# Designing a minibinder around a methionine on a UPF0246 protein

A methionine, flexible and greasy, sits on a helix of the UPF0246 protein HMPREF0863_00016 from Bacillota. Beside it runs a loop carrying a histidine, a tyrosine and a lysine, and our 89-residue minibinder lies across both. All the structures here are models, and every verdict on binding is predicted from a modeled interface rather than measured.

Target sequence: MLYIISPTKTMKTTTHYKPSAMPQLWEKAELLLANIKMLTVEDIMHFMHVKEALAIQTKQRFDQLSFHENGYCAIEAYDGLQFKYMQMEDLAMSELSYLQEHLRILSAFYGIVRPFDSIQPYRLEMQCKLKVQDYNDLYAYWQDTLAKVLLKEVHTHKEKYLLNLSSKEYEKAIRPYIPKEQWIDVIFQVEKKGKRKVEATQAKMARGRMVHFLAQRQVETLAEVYQFQEDGYQLDKERTGNQQIVFYKKG

Starting binder: MSREERFDGYGGRLRPRVIIRSARRALREVRRYIGRDPERAAEAMRLLEFILEQAEYIVETREELRKLRRIQSAAERLRARLDRILAAA

Here is the predicted structure of the unmutated complex.
């Protein structure tokens, strides 16, 4: 199985591990970079809805970005609550090797990133209305490219499912091109006052804990995914089915 | 990043002695299974190769590098043998 997660807007440049390879779609990312480098600070402010200081930083990162220099391990470079809760510092080498084989990080710039792929700091959201050549947005730019890579890779796994741990923004880039029977949403709900809903912060923490659990247990089957019981979460057997796995906890 | 930060941040797993020991353990697993369980040997081989990639980044002394190169040479020979076994299956 492959587990699909979102990137973060913020990134850091400290690492403890050596990156092992370039991202698989680096050539398409290089073409995208050439188009982004033509943007002014004002263009970036407009398309990304950011103030001038952040737009300047964004432009500087893209202007400095190289495919010929050493980058940072992707799993260490993304900086956010979900990645914090993955607690990779507590994982053994066999568990990290498992994540390299099973975890895929979506990226508006790189397309798909493996945990130990070499990346450099960037800021680009998938839902950005950036025109690239004749493509009206990044969803059009990527088309079915990300899905094709994921389907080819998952074919080599024992169970051929894509488990969605990503946000709606990022899943939109792949879900329309994935066979329904191979796509499984993993959902984390909090129950408050008798109502269950997804809370963004809690969902990010739970997704990080799930990734840690999958690596620690060396999960190979859906049945093993159902055993997740971290942070008070338990399986909702009524809402779990062929297309989704639902966990809930009391808030 | 300093060497001390690199070695201290992950429960000691990034220390030269620890990573060389981990590589040797994975190498023994490849040898154990290559003749009787090629799929399990392949799993151990992927782990060994992953560890060796990190070990080049971590080892620093001449003696540590010699130990690493011996393991790398053994790994290359075992990879070639394993690939022949799996291709024949």
């Amino acid at each position: 199985m492959l587990y699909i997660i979102s990137p973060t807007k913020t990134m850091k440049t400290t690492t403890h591990y050596k990156p092992s390879a370039m991202p698989q779609l680096w050539e398409k990312a290089e073409l995208l970079l050439a188009n982004i480098k033509m943007l002014t600070v004002e263009d970036i402010m407009h398309f990304m809805h950011v103030k001038e200081a952040l737009a300047i930083q964004t432009k500087q990162r893209f202007d400095q970005l190289s495919f010929h220099e050493n980058g940072y391990c992707a799993i260490e470079a993304y900086d956010g609550l979900q990645f914090k809760y993955m607690q990779m510092e507590d994982l053994a080498m066999s568990e990290l090797s498992y994540l390299q084989e099973h975890l895929r990080i979506l990226s508006a710039f790189y397309g798909i990133v493996r945990p130990f792929d070499s990346i450099q700091p960037y800021r680009l959201e998938m839902q950005c209305k950036l025109k690239v050549q004749d493509y009206n947005d990044l969803y059009a730019y990527w088309q079915d490219t990300l899905a094709k890579v994921l389907l080819k890779e998952v074919h080599t796994h024992k169970e051929k499912y894509l488990l969605n741990l990503s946000s709606k923004e990022y899943e939109k880039a792949i879900r329309p091109y994935i066979p329904k029977e191979q796509w499984i949403d993993v959902i984390f709900q909090v129950e408050k006052k008798g109502k269950r809903k997804v809370e963004a912060t809690q969902a990010k923490m739970a997704r990080g804990r799930m990734v840690h659990f999958l690596a620690q247990r060396q999960v190979e089957t859906l049945a093993e995914v159902y055993q997740f019981q971290e942070d008070g979460y338990q399986l909702d057997k009524e809402r779990t089915g062929n297309q989704q796995i639902v966990f809930y906890k009391k808030g | 990043m300093s060497r001390e930060e690199r070695f201290d941040g992950y429960g000691g797993r990034l220390r030269p002695r620890v990573i060389i020991r981990s590589a040797r353990r994975a190498l023994r697993e490849v040898r154990r299974y290559i003749g009787r369980d090629p799929e399990r040997a392949a799993e151990a081989m992927r782990l060994l190769e992953f560890i060796l990639e990190q070990a080049e980044y971590i080892v620093e002394t001449r003696e540590e590098l010699r130990k690493l190169r011996r393991i790398q040479s053994a790994a290359e020979r075992l990879r070639a043998r394993l690939d022949r076994i799996l291709a024949a299956a």

The binder's third helix meets target Met93 and Lys18, while an early binder loop reaches target His16 and Tyr17. Mutations are always in the binder, and each mutant is compared with the parent, the best design so far.

## 1. What happens when two loop residues and Leu47 change together?

Y10W, R13V and L47Y make a poorer predicted binder. Binder Tyr10 hydrogen-bonds to target His16 and Glu76 and rests against Tyr17, Met88 and Glu89; tryptophan keeps only His16. Valine gives up Arg13's hold on the target's 89–92 stretch. The pose shifts, and although Tyr47 reaches more of the target helix and binder Arg6 pairs with target Glu95, these gains apparently fall short.

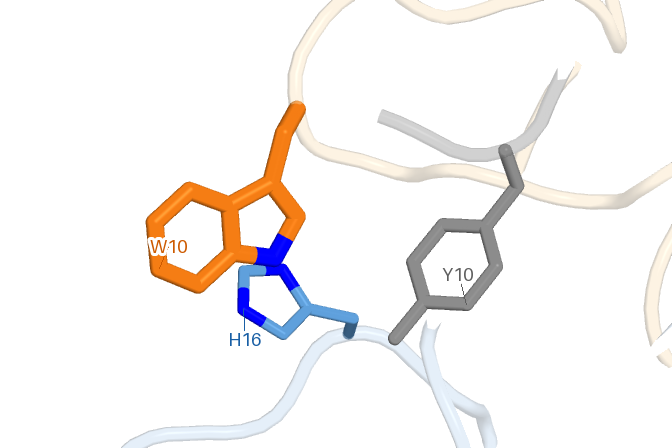
Y10W beside target His16, with the parent laid onto the new pose; close-ups show old side chains in gray, new ones in orange and target residues in blue. In every panel, a dashed line is a polar contact in that particular model; the text counts only contacts that most of the models share.

## 2. How do tyrosine at 13 and aspartate at 47 fare?

With R13Y and L47D, computed binding goes down sharply. Tyr13 touches target Ala92 and Met93 but lacks arginine's hydrogen bond to the Glu89 backbone. Asp47 trades leucine's contact with target Ser94 for a hydrogen bond to Ser97, and binder Tyr10 lets go of target Glu76. A new charge near an already acidic helix may add to the cost.

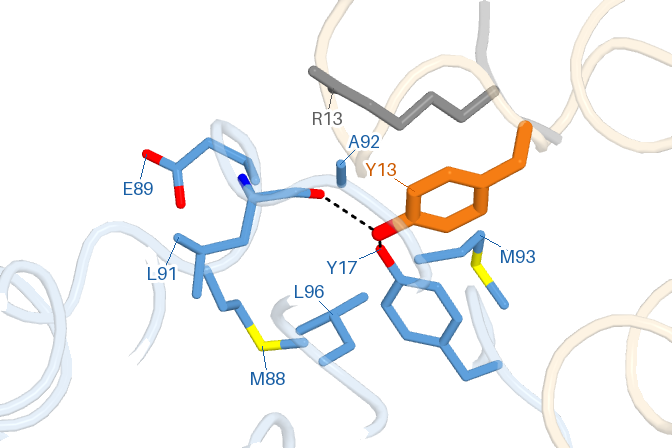
R13Y near target Glu89, Leu91, Ala92 and Met93.

## 3. What do three new aromatic side chains do?

M1Y, R6Y and I51W give much lower predicted affinity, and the model cannot place the binder reliably. In the parent, Met1 touches target Thr15 and His16, Arg6 grazes His16, and Ile51 sits against Met93. Tryptophan may be too bulky for that last spot, though any of the three could be responsible.

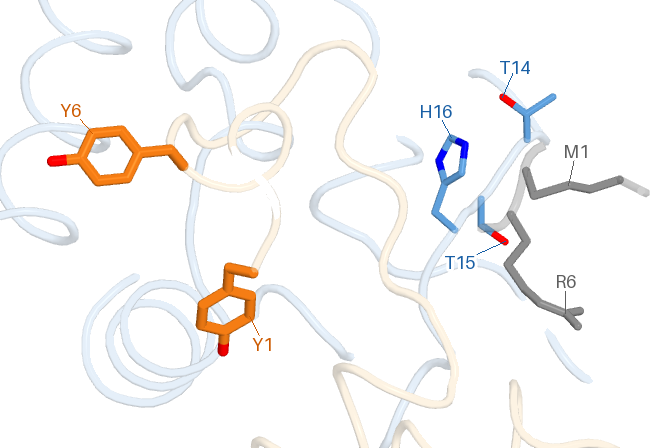
M1Y and R6Y laid onto the parent's pose, near target Thr14, Thr15 and His16.

## 4. Can the third helix be trimmed and made more acidic?

L47A, Q54E and E56D are predicted to be very harmful, leaving no trustworthy pose. Binder Gln54 normally lies among target Tyr17, Lys18 and Met93 and hydrogen-bonds to the Lys18 backbone. Glutamate has its shape but no side-chain hydrogen to donate. The shorter Ala47 and Asp56 might also fail to reach target Ser94 and Lys18, respectively.

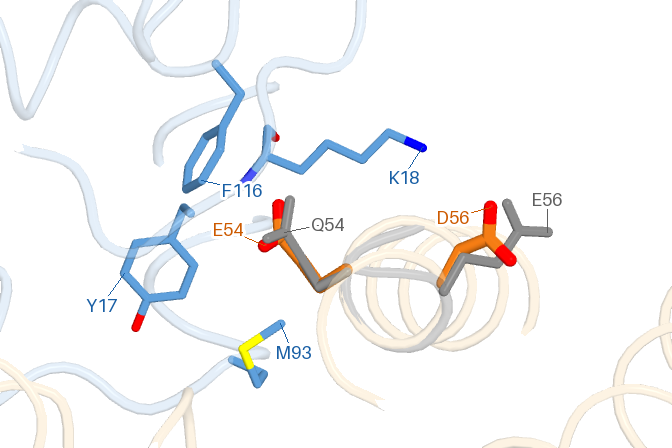
Q54E and E56D laid onto the parent's pose, with target Tyr17, Lys18, Met93 and Phe116.

## 5. What if positions 10, 46 and 50 all change?

The Y10E, R46H and F50Y mutant is a far poorer predicted binder, with no dependable placement. Glu10 would bring a negative charge toward target Glu76, and histidine, shorter and mostly neutral, is a weak substitute for Arg46 opposite target Glu101. Tyr50 adds a hydroxyl where phenylalanine nestles among target Met93, Leu96, Ser97 and Phe116.

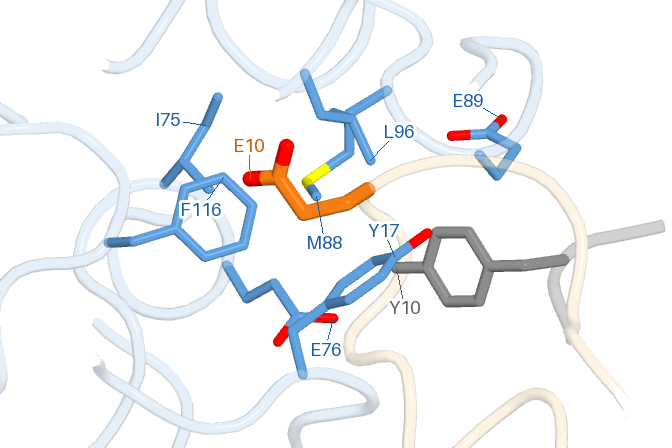
Y10E laid onto the parent's pose, near target Tyr17, Glu76, Met88 and Glu89.

## 6. Can arginine stand in for Tyr10?

Y10R, together with R66E and I71L, is predicted to be harmless. Arg10 only brushes target Glu89, the pose shifts, and binder Arg13 loses its backbone hydrogen bond. Positions 66 and 71 stay clear of the target. The contacts don't explain the tie, but it shows that Tyr10 is replaceable in this combination.

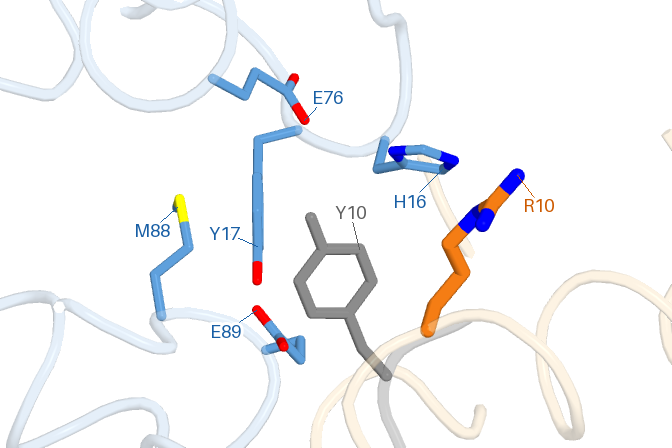
Y10R with target His16, Tyr17, Glu76, Met88 and Glu89.

## 7. What about other substitutions at 10, 46 and 50?

Computed binding drops steeply with Y10Q, R46H and F50I, and the pose becomes uncertain. Glutamine avoids the negative charge of mutant 5, so that charge cannot explain both results. Both mutants, however, replace the binder's Arg46 and Phe50, which directs suspicion toward the third helix.

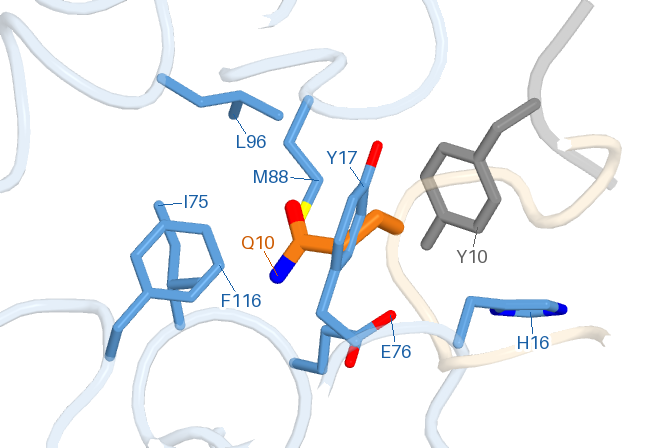
Y10Q laid onto the parent's pose, near target His16, Tyr17, Glu76 and Met88.

## 8. Does position 50 need its ring?

F50L alone makes predicted affinity much lower, with no convincing pose. Leucine is hydrophobic too, so greasiness is evidently not enough. The broad, flat phenyl ring probably fills the space by target Met93, Leu96, Ser97 and Phe116 in a way a branched side chain cannot.

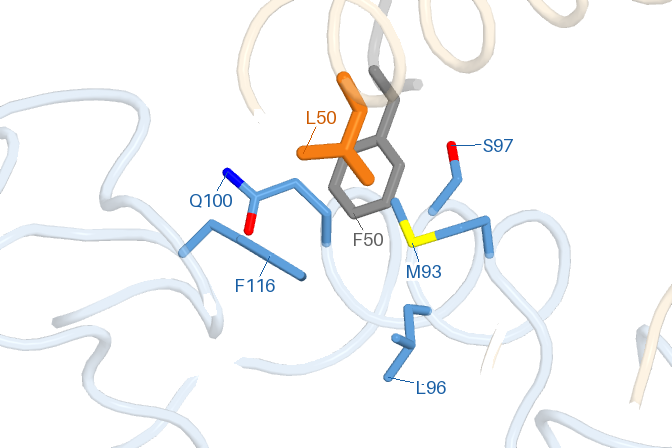
F50L among target Met93, Leu96, Ser97, Gln100 and Phe116.

## 9. Are similar hydrophobic residues interchangeable at 47 and 51?

L47I with I51M yields a much poorer predicted binder. Ile47 still touches target Ser94 and Met51 still touches Met93, but the pose shifts. Binder Tyr57 gains a hydrogen bond to the target's Thr15 backbone, while Tyr10 loses its bond to Glu76, and Met1 and Leu14 leave His16. Small changes of shape here may reposition the whole binder.

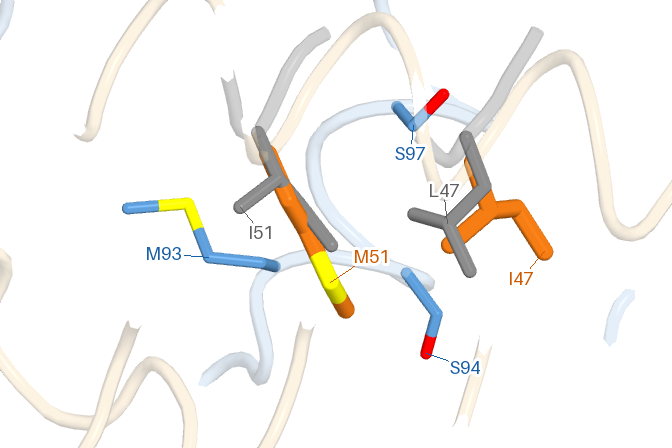
L47I and I51M facing target Met93, Ser94 and Ser97.

## 10. Does the binder's first residue matter?

M1F leaves computed binding about where it was. Methionine touches target Thr15 and His16, whereas phenylalanine finds no lasting partner. Chain ends are often mobile, so the original contact probably contributes little.

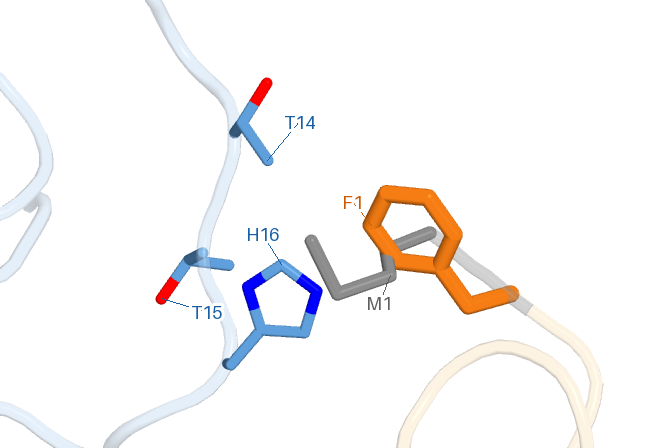
M1F near target Thr14, Thr15 and His16.

## 11. How do hydroxyls at 50 and 53 fare?

F50Y and E53S are predicted to be very harmful, and the binder has no reliable pose. Serine shortens a side chain that touches target Ser20, while tyrosine may push a polar group into the largely hydrophobic patch by target Leu96 and Phe116. That would fit mutant 5, although F50Y is never tested alone.

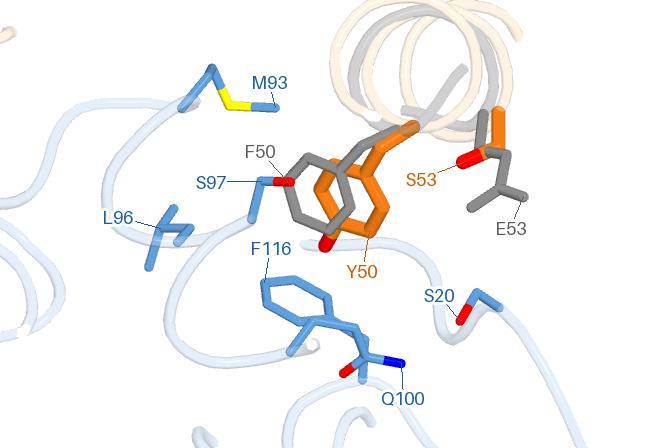
F50Y and E53S laid onto the parent's pose, with target Ser20, Met93, Leu96 and Phe116.

## 12. What about a smaller residue at 51 and a larger one at 57?

I51T and Y57W make a better predicted binder, which becomes the parent. Threonine keeps isoleucine's contact with target Met93, and tryptophan, like tyrosine, lies against target Lys18. Binder Ile19 now reaches Met93 and Glu53 forms a salt bridge with Lys18, although Phe50 slips off Met93 and Arg13 loses its backbone hydrogen bond. Less bulk at 51 may let the binder settle, or the wider ring may cover the lysine better; the pair cannot be separated.

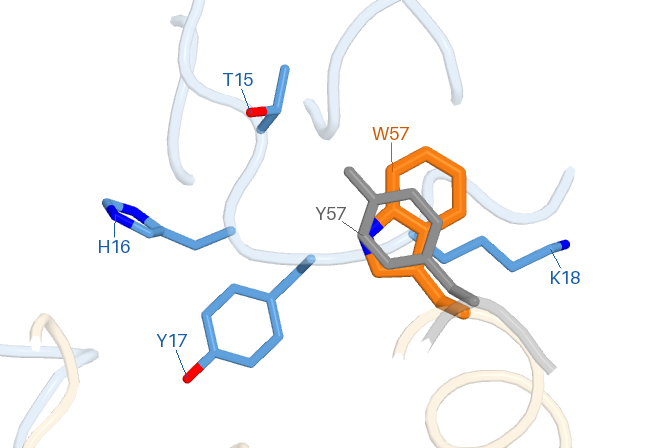
Y57W beside target Thr15, His16, Tyr17 and Lys18.

## 13. What does a longer side chain do at position 22?

S22E raises predicted affinity and is carried forward. Serine, on the binder's second helix, hardly reaches target Met93. Glutamate both leans against that residue and hydrogen-bonds to its backbone. Backbone NH groups near the start of a helix often lack partners, which may be why a carboxylate suits this spot.

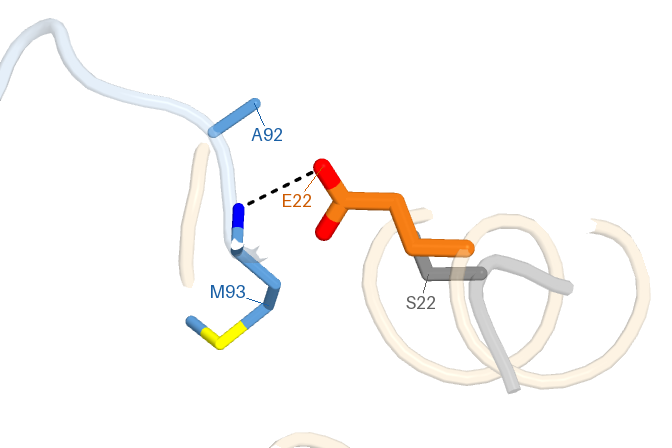
S22E next to target Ala92 and Met93.

## 14. Does Arg46 earn its place?

With R46A, computed binding goes down, so arginine stays. Alanine cannot reach the target, and the salt bridge to target Glu101 disappears. As the only mutation here, it suggests that this charge pair contributes, though the penalty is milder than for F50L.

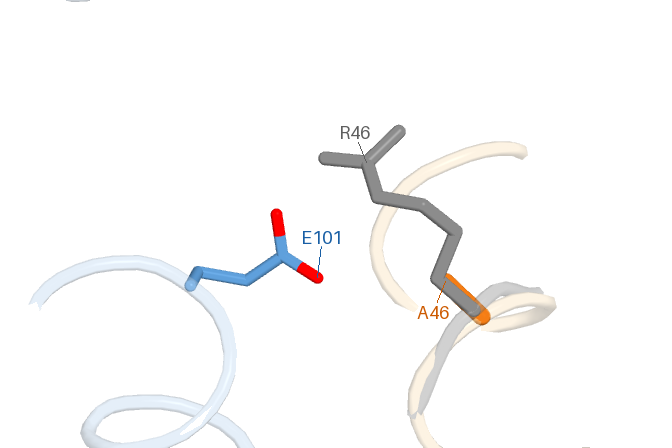
R46A opposite target Glu101.

## 15. Can hydrophobic residues replace three polar ones?

Predicted affinity is far lower for E22I, T51W and E53I, with no credible pose. Isoleucine cannot make binder Glu22's hydrogen bond to the target's Met93 backbone, and Ile53 would put a nonpolar group by target Lys18 and Ser20. As in mutant 3, tryptophan at 51 may crowd Met93.

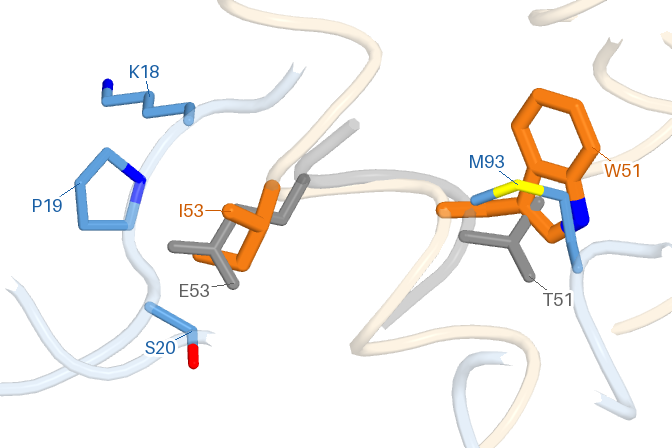
E53I and T51W with target Lys18, Pro19, Ser20 and Met93.

## 16. What do changes in the first two helices bring?

F7R, I19V and I20L are predicted to be helpful, and this mutant becomes the parent. The smaller Val19 keeps isoleucine's contact with target Met93, positions 7 and 20 remain off the interface, and binder Glu53 draws back from target Lys18 and Ser20. The contacts don't account for the gain, which might come from how the binder's own helices fit together.

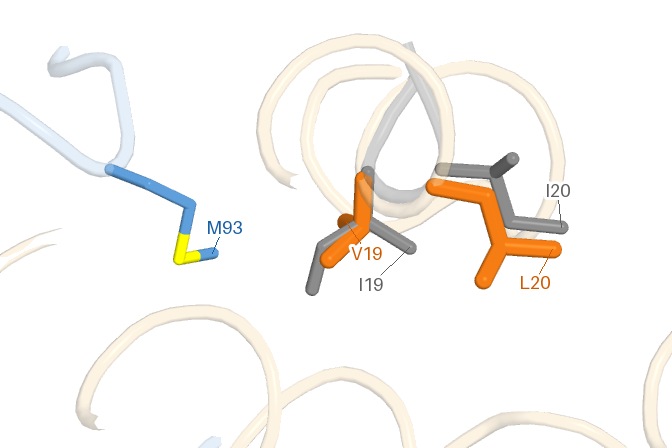
I19V and I20L near target Met93.

## 17. What does asparagine offer at position 53?

E53N with L65K leaves predicted affinity essentially unchanged, so the parent stays. Where glutamate only skims the target loop, asparagine hydrogen-bonds to Lys18 and to the backbone of Lys18 and Pro19. Binder Glu56 also pairs with Lys18, and position 65 stays out of contact. However, binder Glu22 and Trp57 lose their hydrogen bonds to the target backbone, so gains and losses may cancel.

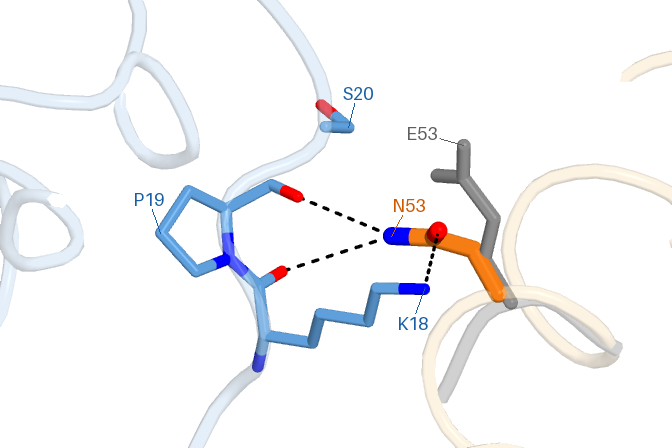
E53N beside target Lys18, Pro19 and Ser20.

## What this target asks of a binder

The best design is mutant 16, carrying F7R, I19V, I20L, S22E, T51 from I51T, and Y57W. It is a far better predicted binder than the start, with a confidently modeled interface.

Final binder: MSREERRDGYGGRLRPRVVLREARRALREVRRYIGRDPERAAEAMRLLEFTLEQAEWIVETREELRKLRRIQSAAERLRARLDRILAAA

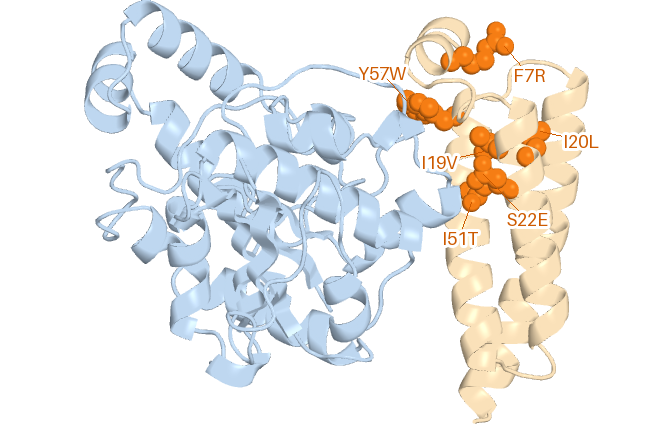
The final complex, with the target in pale blue, the binder in pale orange and side chains that differ from the start as orange spheres.

Single mutations give the firmest lessons. The predictions favor phenylalanine at binder position 50, against target Leu96, Ser97 and Phe116; glutamate at 22, bonded to the Met93 backbone; and arginine at 46, paired with Glu101.

Grouped mutations support softer preferences. Compact binder residues, Val19 and Thr51, suit target Met93, with Leu47 beside Ser94. Binder Gln54 and Trp57 cover the target's Tyr17 and Lys18 and hydrogen-bond to that loop's backbone. Binder Arg13 holds the target's 90–92 stretch, while Tyr10 and Leu14 meet His16 and Tyr17, though positions 1, 10 and 53 show some tolerance.

The predictions argue against replacing Phe50 or stripping the charge from Arg46 and, less directly, against bulk at 51 or changes at 13, 47 and 54. Extra hydrogen bonds at one position are worth chasing only if the rest of the modeled interface holds.